User: A tryptophan sits in a strand at this site, close to a phenylalanine and a tyrosine. The target is a ricin-type beta-trefoil lectin domain protein from Acinetobacter, possibly just one domain of it, and the design is an 84-residue minibinder.

Target: MPTPMPYPAQTLQQKVKIKTYDGRCVDFSRSNQRSIQTSHCHDGTNQHFIFHPDQSITVQGKCLDVAGKQKHDGAEVIAYTCNGQSNQKWYLDGQRIRSADTGKCLDIYNGKMKMYSCNQNRGQKFSFIAL

Starting binder: MSNEEKLKEFVEKNKEVFEEIIKKGYKVVALLPTKDGYPVFMITFPKGTSEKEQKKILKKLKDAEVIAESVDDGNSQYYIKILK

Computed backbone of the complex, before any changes:
Amino acid sequence: MPTPMPYPAQTLQQKVKIKTYDGRCVDFSRSNQRSIQTSHCHDGTNQHFIFHPDQSITVQGKCLDVAGKQKHDGAEVIAYTCNGQSNQKWYLDGQRIRSADTGKCLDIYNGKMKMYSCNQNRGQKFSFIAL
Amino acid sequence: MSNEEKLKEFVEKNKEVFEEIIKKGYKVVALLPTKDGYPVFMITFPKGTSEKEQKKILKKLKDAEVIAESVDDGNSQYYIKILK
Repeated sequence: MPTPMPYPAQTLQQKVKIKTYDGRCVDFSRSNQRSIQTSHCHDGTNQHFIFHPDQSITVQGKCLDVAGKQKHDGAEVIAYTCNGQSNQKWYLDGQRIRSADTGKCLDIYNGKMKMYSCNQNRGQKFSFIAL
Repeated sequence: MSNEEKLKEFVEKNKEVFEEIIKKGYKVVALLPTKDGYPVFMITFPKGTSEKEQKKILKKLKDAEVIAESVDDGNSQYYIKILK
């Protein structure tokens, strides 16, 4: 019998790629080390996200963050130093990812990740690829 | 109870199913919880896995609900809410 494989609970830090409706991948910008955007899918770690039990989402050790803890539609989503605040906590609603702070949805708008009131926009529907 | 603890208890409750999943090379990853605090994970069945086999595996999971499905490059994906 081979050695036991890791259980999912023990591998909660497994990486995923997050795909958008147009077949692109959610991407932490290499150029500015701040923005969350879409780009062609590749194997760079700036496209590898981890969902954590504390409801944070990380990429290269930084947390997805609603900039400035802003509450309005169009608020920017960035990667920022993890600080445990509610604007860095997320929950799943179907294939939508919602802010624990405001209940708004992650939304790809003109290639950039923003917060918008949840709707039927394809830009709010994500799929995940286990790595 | 924390989401990590809920996941550990679920895996133990469903130990034989998870051992089968790992043995067959199916992928499982924890995702974010739901708003009301139920953990979610995703199972990926590789392209070519029959719907009968997929349904068989999913039916073996105790205290679980499939809440969404998707397909990625022919791989079938199921989003599973842990009920409690």

How do they meet?

Advisor: A binder loop lies across target Phe51, Trp90, Tyr91 and Leu92, with a helix and strands touching nearby. All structures and binding changes here are computed, with no lab measurement. Each round makes swaps in the template, the best binder so far, and is compared with it.

User: What about phenylalanine 18 to isoleucine with alanine 30 to glutamate? Phe18, in the first helix, rests on target Pro8, while Ala30, in the loop, grazes target Leu12 and Phe51.

Advisor: Predicted affinity holds steady, so the template stays. Ile18 has no lasting contact, and Glu30 reaches target Leu12 and Pro53. A loss and a gain may cancel, or neither may matter.

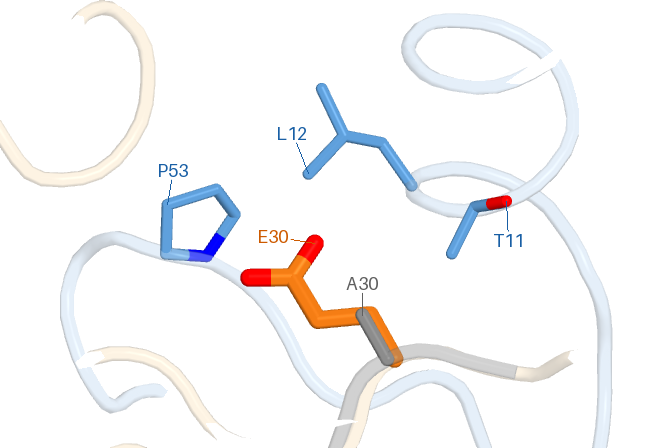
Alanine 30 to glutamate near target Thr11, Leu12 and Pro53, with the old side chain gray, the new one orange and target residues blue. The close-ups each come from a single predicted structure, whose polar contacts are dashed; a bond that most other predictions lack is treated as absent in the text.

User: And isoleucine 22 to serine? This helix residue only brushes target Pro6.

Advisor: The design ranks about level. Ser22 makes no consistent contact, suggesting the isoleucine contributes little.

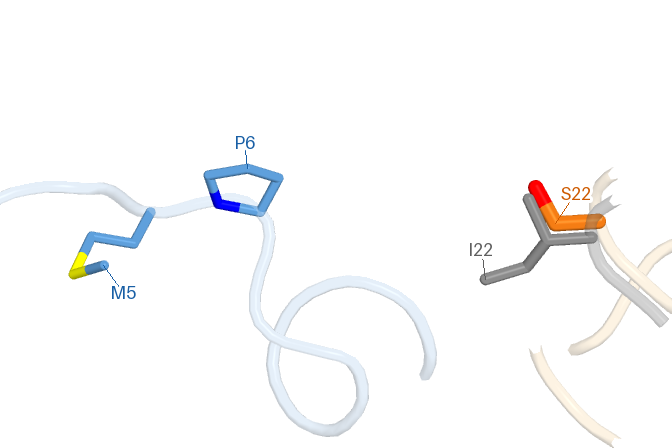
Isoleucine 22 to serine near target Met5 and Pro6.

User: Take methionine 42 to tyrosine with serine 70 to histidine, both in strands. Met42 lies against target Phe128, and Ser70 skims target Gln95.

Advisor: Predicted affinity falls. Tyr42 adds a hydrogen bond to the Phe128 backbone and His70 meets target Ser127, but binder Leu32 loses target Leu92 and binder Asp72 loses target Ile129. The larger side chains may shift the binder, though neither can be singled out.

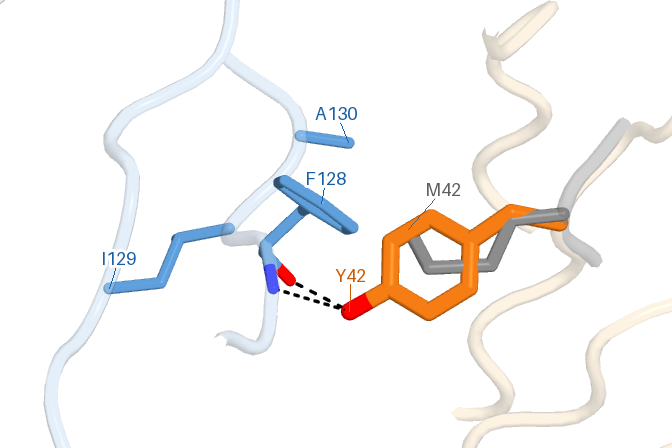
Methionine 42 to tyrosine beside target Phe128, Ile129 and Ala130.

User: How about isoleucine 22 to glutamate with serine 70 to glycine? The originals hardly reach target Pro6 and Gln95, respectively.

Advisor: The ranking is essentially unchanged. Neither replacement keeps a contact, consistent with both sitting at the fringe.

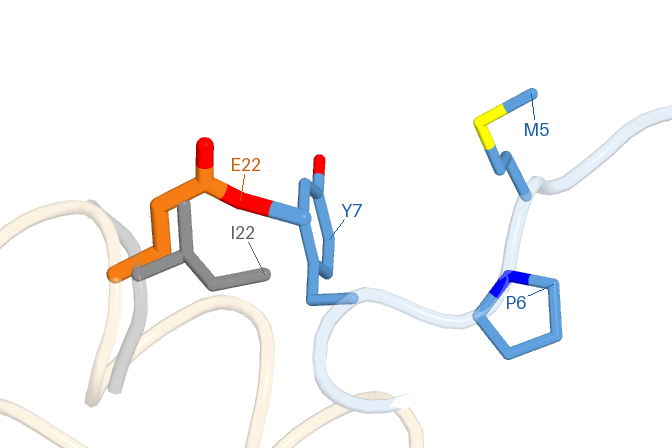
Isoleucine 22 to glutamate near target Met5, Pro6 and Tyr7.

User: What of leucine 7 to alanine with valine 29 to glutamate? Leu7, in the helix, grazes target Leu12. Val29, in the loop, nestles against target Gln14, Val16 and Ala130.

Advisor: Predicted affinity falls sharply. Ala7 still grazes Leu12, while Glu29 loses Val16. Placing a charge against nonpolar side chains is a plausible cost, although the swaps are not separated.

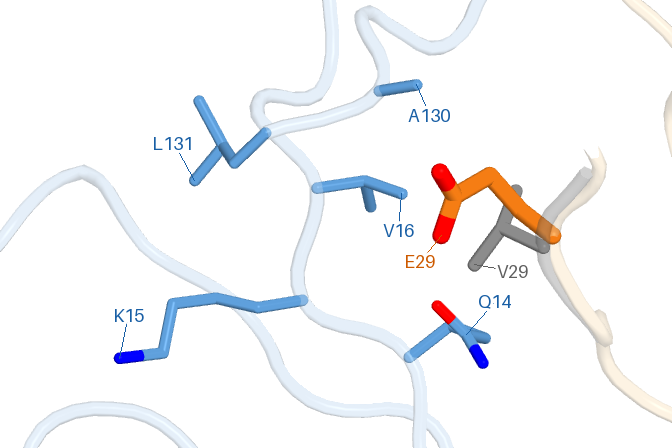
Valine 29 to glutamate among target Gln14, Val16 and Ala130.

User: Next is proline 33 to tyrosine. This loop proline touches target Gln55 and shares a backbone hydrogen bond with target Leu92.

Advisor: It ranks lower. The hydrogen bond survives, but Tyr33 moves to target Pro53, and binder Leu32 also leaves Gln55. Proline's rigid ring probably helps hold the loop in shape.

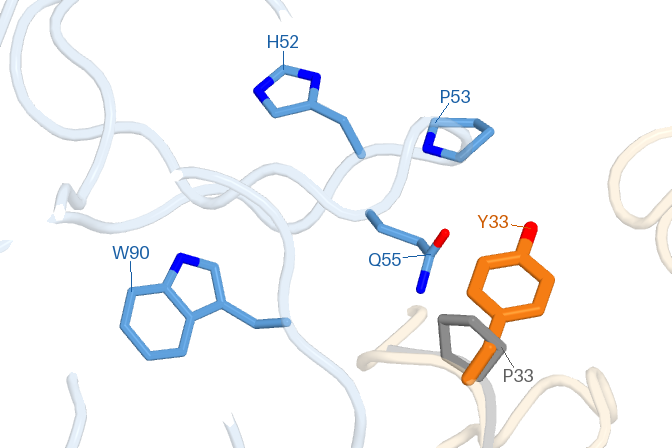
Proline 33 to tyrosine near target His52, Pro53, Gln55 and Trp90.

User: And lysine 15 to methionine with valine 29 to phenylalanine? Lys15, in the helix, just reaches target Tyr7, and Val29 sits against target Gln14, Val16 and Ala130.

Advisor: This pair ranks far lower. Met15 has no stable partner. Phe29 keeps all three neighbours, but binder Leu32 loses target Leu92. The ring may be too bulky and displace the loop, though Met15 could contribute.

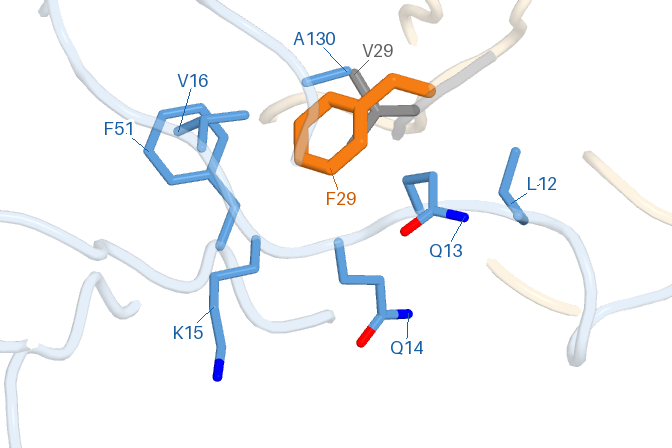
Valine 29 to phenylalanine among target Gln14, Val16, Phe51 and Ala130.

User: Consider glutamate 4 to tryptophan with lysine 35 to methionine. Glu4, in the helix, touches target Pro53, and Lys35, in the loop, leans on target Tyr91.

Advisor: Predicted affinity hardly moves. Trp4 switches to target Thr11, Met35 touches target Tyr91 and Arg98, and binder Pro33 also reaches Tyr91. The added contacts bring no net benefit.

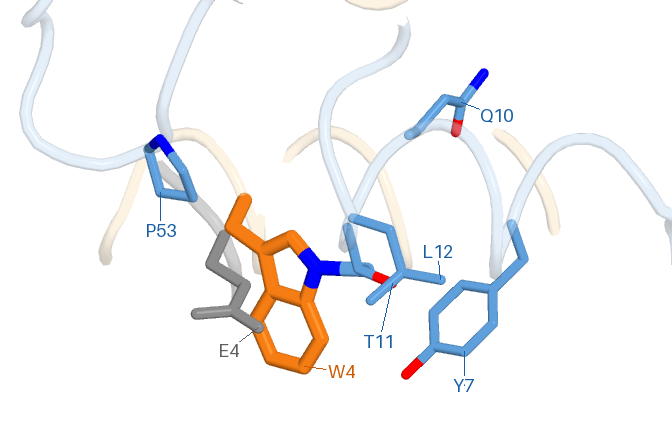
Glutamate 4 to tryptophan near target Thr11, Leu12 and Pro53.

User: What about leucine 32 to valine with methionine 42 to tyrosine? Leu32 fits among target Phe51, Gln55, Ile57, Trp90, Tyr91, Leu92 and Ile97, while Met42 touches target Phe128.

Advisor: There is a large fall in predicted affinity. Val32 no longer reaches Ile97. Tyr42 hydrogen bonds to the target Ala130 backbone, and binder Asp72 again loses target Ile129. Valine may underfill the hydrophobic pocket, but Tyr42 appears in an earlier lower-ranked pair and could share the blame.

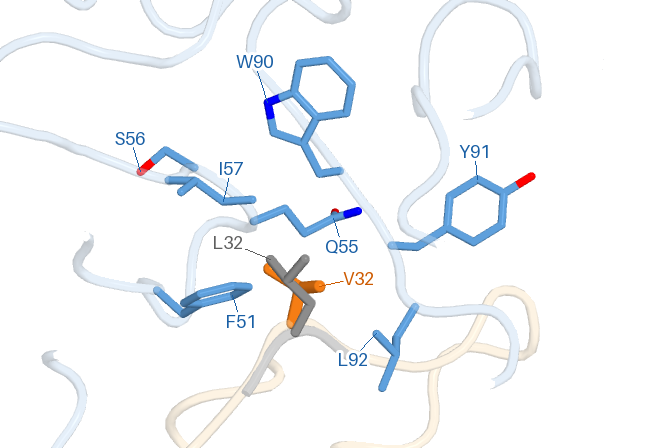
Leucine 32 to valine among target Phe51, Ile57, Trp90 and Leu92.

User: And glutamate 19 to arginine, where the helix brushes target Tyr7?

Advisor: The rank stays much the same. Arg19 finds no regular partner, so the reversed charge probably faces solvent.

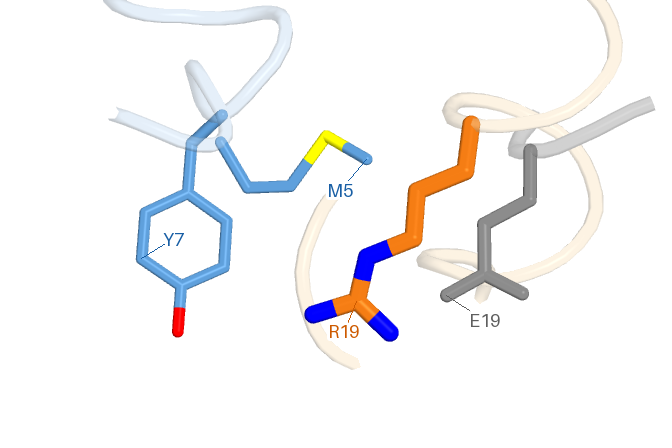
Glutamate 19 to arginine near target Met5 and Tyr7.

User: Take leucine 7 to tyrosine with leucine 32 to asparagine. Leu7 skims target Leu12, and Leu32 occupies the pocket by target Trp90.

Advisor: The design ranks lower. Tyr7 rests on Leu12 and hydrogen bonds to target Thr11. Asn32 bonds to the target His52 backbone but keeps only Phe51 and Ile57 of its former partners. The new bonds seem not to repay the lost hydrophobic packing, though neither swap is tried alone.

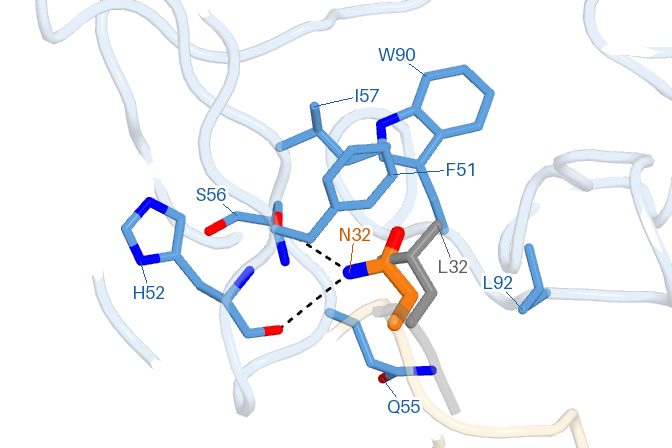
Leucine 32 to asparagine among target Phe51, His52, Ile57 and Trp90.

User: What does leucine 31 to glutamate do? This loop leucine lies on target Phe51, Leu92 and Phe128.

Advisor: Predicted affinity falls steeply. Glu31 stays between the phenylalanines and loses Leu92. The likely cost is stripping water from a carboxylate on a greasy surface that offers no opposite charge.

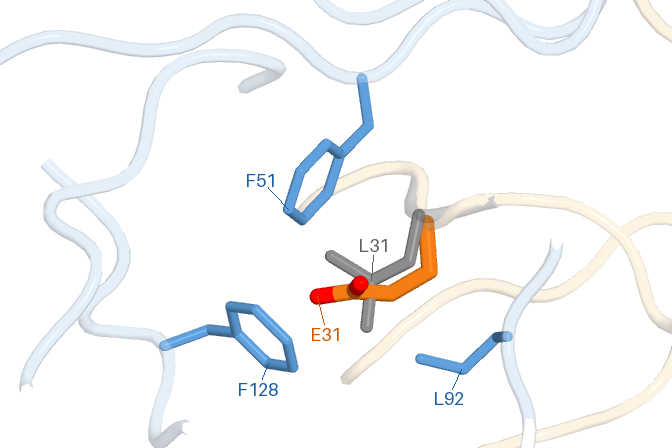
Leucine 31 to glutamate beside target Phe51, Leu92 and Phe128.

User: And leucine 32 to phenylalanine, in the pocket lined by target Phe51, Ile57, Trp90 and Ile97?

Advisor: It ranks much lower. Phe32 keeps every partner except target Gln55, so the contacts alone explain little. With the valine and asparagine results, this suggests the pocket needs leucine's shape as well as its hydrophobicity.

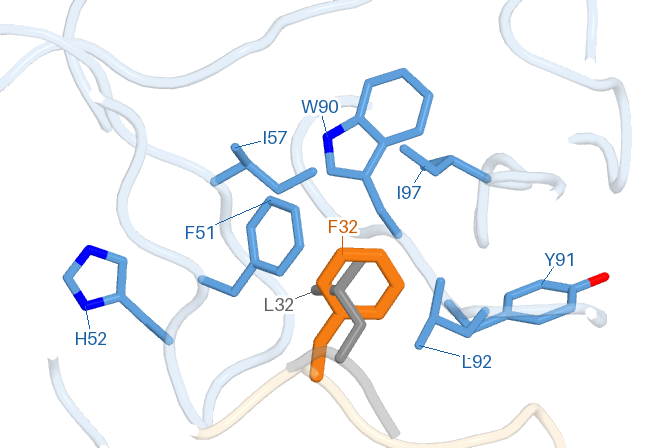
Leucine 32 to phenylalanine among target Phe51, Ile57, Trp90 and Ile97.

User: How about alanine 30 to leucine? Ala30 makes only glancing contact with target Leu12 and Phe51.

Advisor: Predicted affinity rises, and this becomes the template. Leu30 settles on target His52 and Pro53, and binder Leu7 now meets Pro53 too, although binder Leu31 loses target Leu92. Leucine probably covers surface that alanine cannot reach, without the charge glutamate brings.

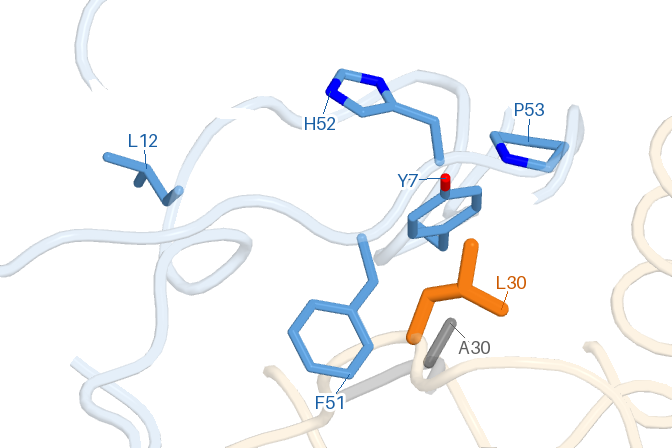
Alanine 30 to leucine near target Leu12, Phe51, His52 and Pro53.

User: Then leucine 30 to valine, where the leucine rests on target His52 and Pro53?

Advisor: That ranks lower, so Leu30 stays. Val30 touches target Leu12 instead, while binder Leu7 loses Pro53 and binder Lys27 loses target Leu131. Valine appears too short to span the gap.

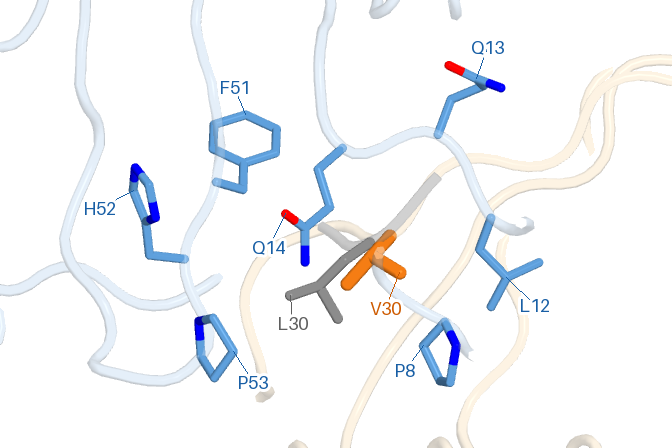
Leucine 30 to valine near target Leu12, His52 and Pro53.

User: What about leucine 31 to phenylalanine? In this template, Leu31 touches target Phe51 and Phe128.

Advisor: Predicted affinity falls. Phe31 regains target Leu92, but binder Leu32 loses target Gln55, and binder Lys35 comes near the similarly charged target Arg98. The ring may push the loop out of position.

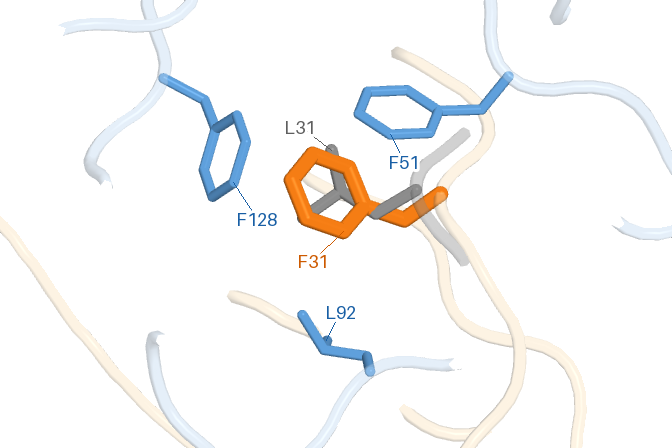
Leucine 31 to phenylalanine beside target Phe51, Leu92 and Phe128.

User: Consider valine 28 to proline with lysine 35 to leucine. Val28, in the loop, grazes target Gln13, and Lys35 lies on target Tyr91.

Advisor: The pair ranks higher, and both swaps enter the template. Pro28 meets target Leu12, Leu35 covers target Tyr91, Asp93 and Arg98, and binder Pro33 gains Tyr91. Proline may stiffen the loop, while leucine removes a positive charge near Arg98. Neither earns sole credit, especially as the pair containing Met35 also removes that charge and ranks level.

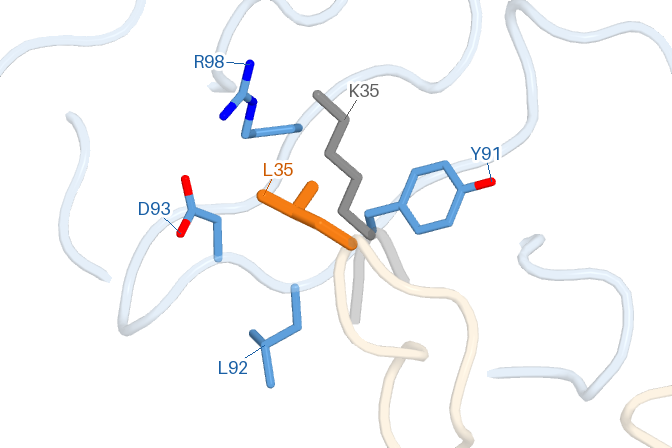
Lysine 35 to leucine beside target Tyr91, Leu92, Asp93 and Arg98.

User: And lysine 15 to methionine with valine 29 to tryptophan? Lys15 now has no steady partner, while Val29 still touches target Gln14, Val16 and Ala130.

Advisor: Predicted affinity falls heavily. Met15 reaches target Met5, and Trp29 adds target Leu131 and a hydrogen bond to the backbone of the target's Lys15. However, binder Lys27 loses Ala130, and binder Asp72 loses its salt bridge to target Lys19. Crowding at position 29 is a likely cause, but both aromatic swaps there come with Met15.

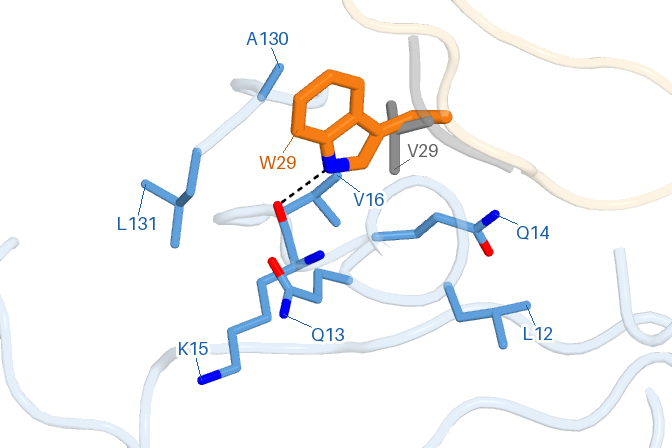
Valine 29 to tryptophan among target Gln14, Lys15, Val16, Ala130 and Leu131.

User: Which design is best overall?

Advisor: The one carrying alanine 30 to leucine, valine 28 to proline and lysine 35 to leucine. It ranks far higher than the start, and its interface is predicted with confidence.

Final binder: MSNEEKLKEFVEKNKEVFEEIIKKGYKPVLLLPTLDGYPVFMITFPKGTSEKEQKKILKKLKDAEVIAESVDDGNSQYYIKILK

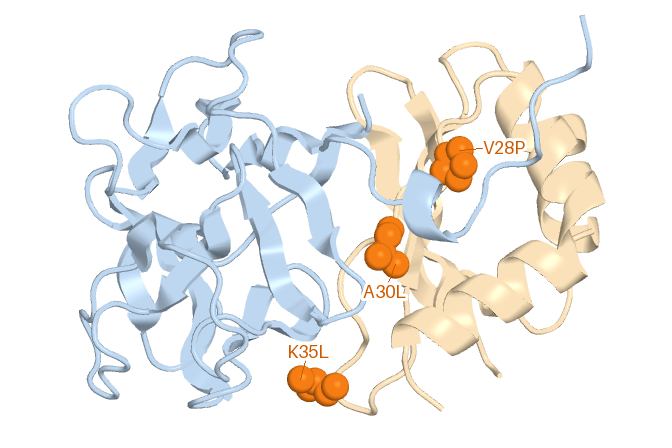
The whole final complex, with the target pale blue, the binder pale orange and side chains that differ from the start as orange spheres.

User: So what does this target want from a binder?

Advisor: The predictions favor a closely fitted, nonpolar loop at binder positions 28 to 35. They favor Leu32 in the pocket by target Trp90, Leu31 against target Phe51 and Phe128, and Leu30 reaching target His52 and Pro53. Pro33 suits the backbone pairing with target Leu92. Compact Val29 by target Val16, and Pro28 together with Leu35, are also favored, though that evidence comes from paired swaps.

Around the loop, the best model keeps binder Met42 on target Phe128 and the salt bridge from binder Asp72 to target Lys19, while binder positions 19 and 22 look tolerant. The predictions argue against charge or aromatic bulk at 31 and probably 29, rings at 32, tyrosine at 33, and valine in place of leucine at 30 or probably 32. They favor a snug fit over extra contacts or hydrogen bonds that disturb the loop.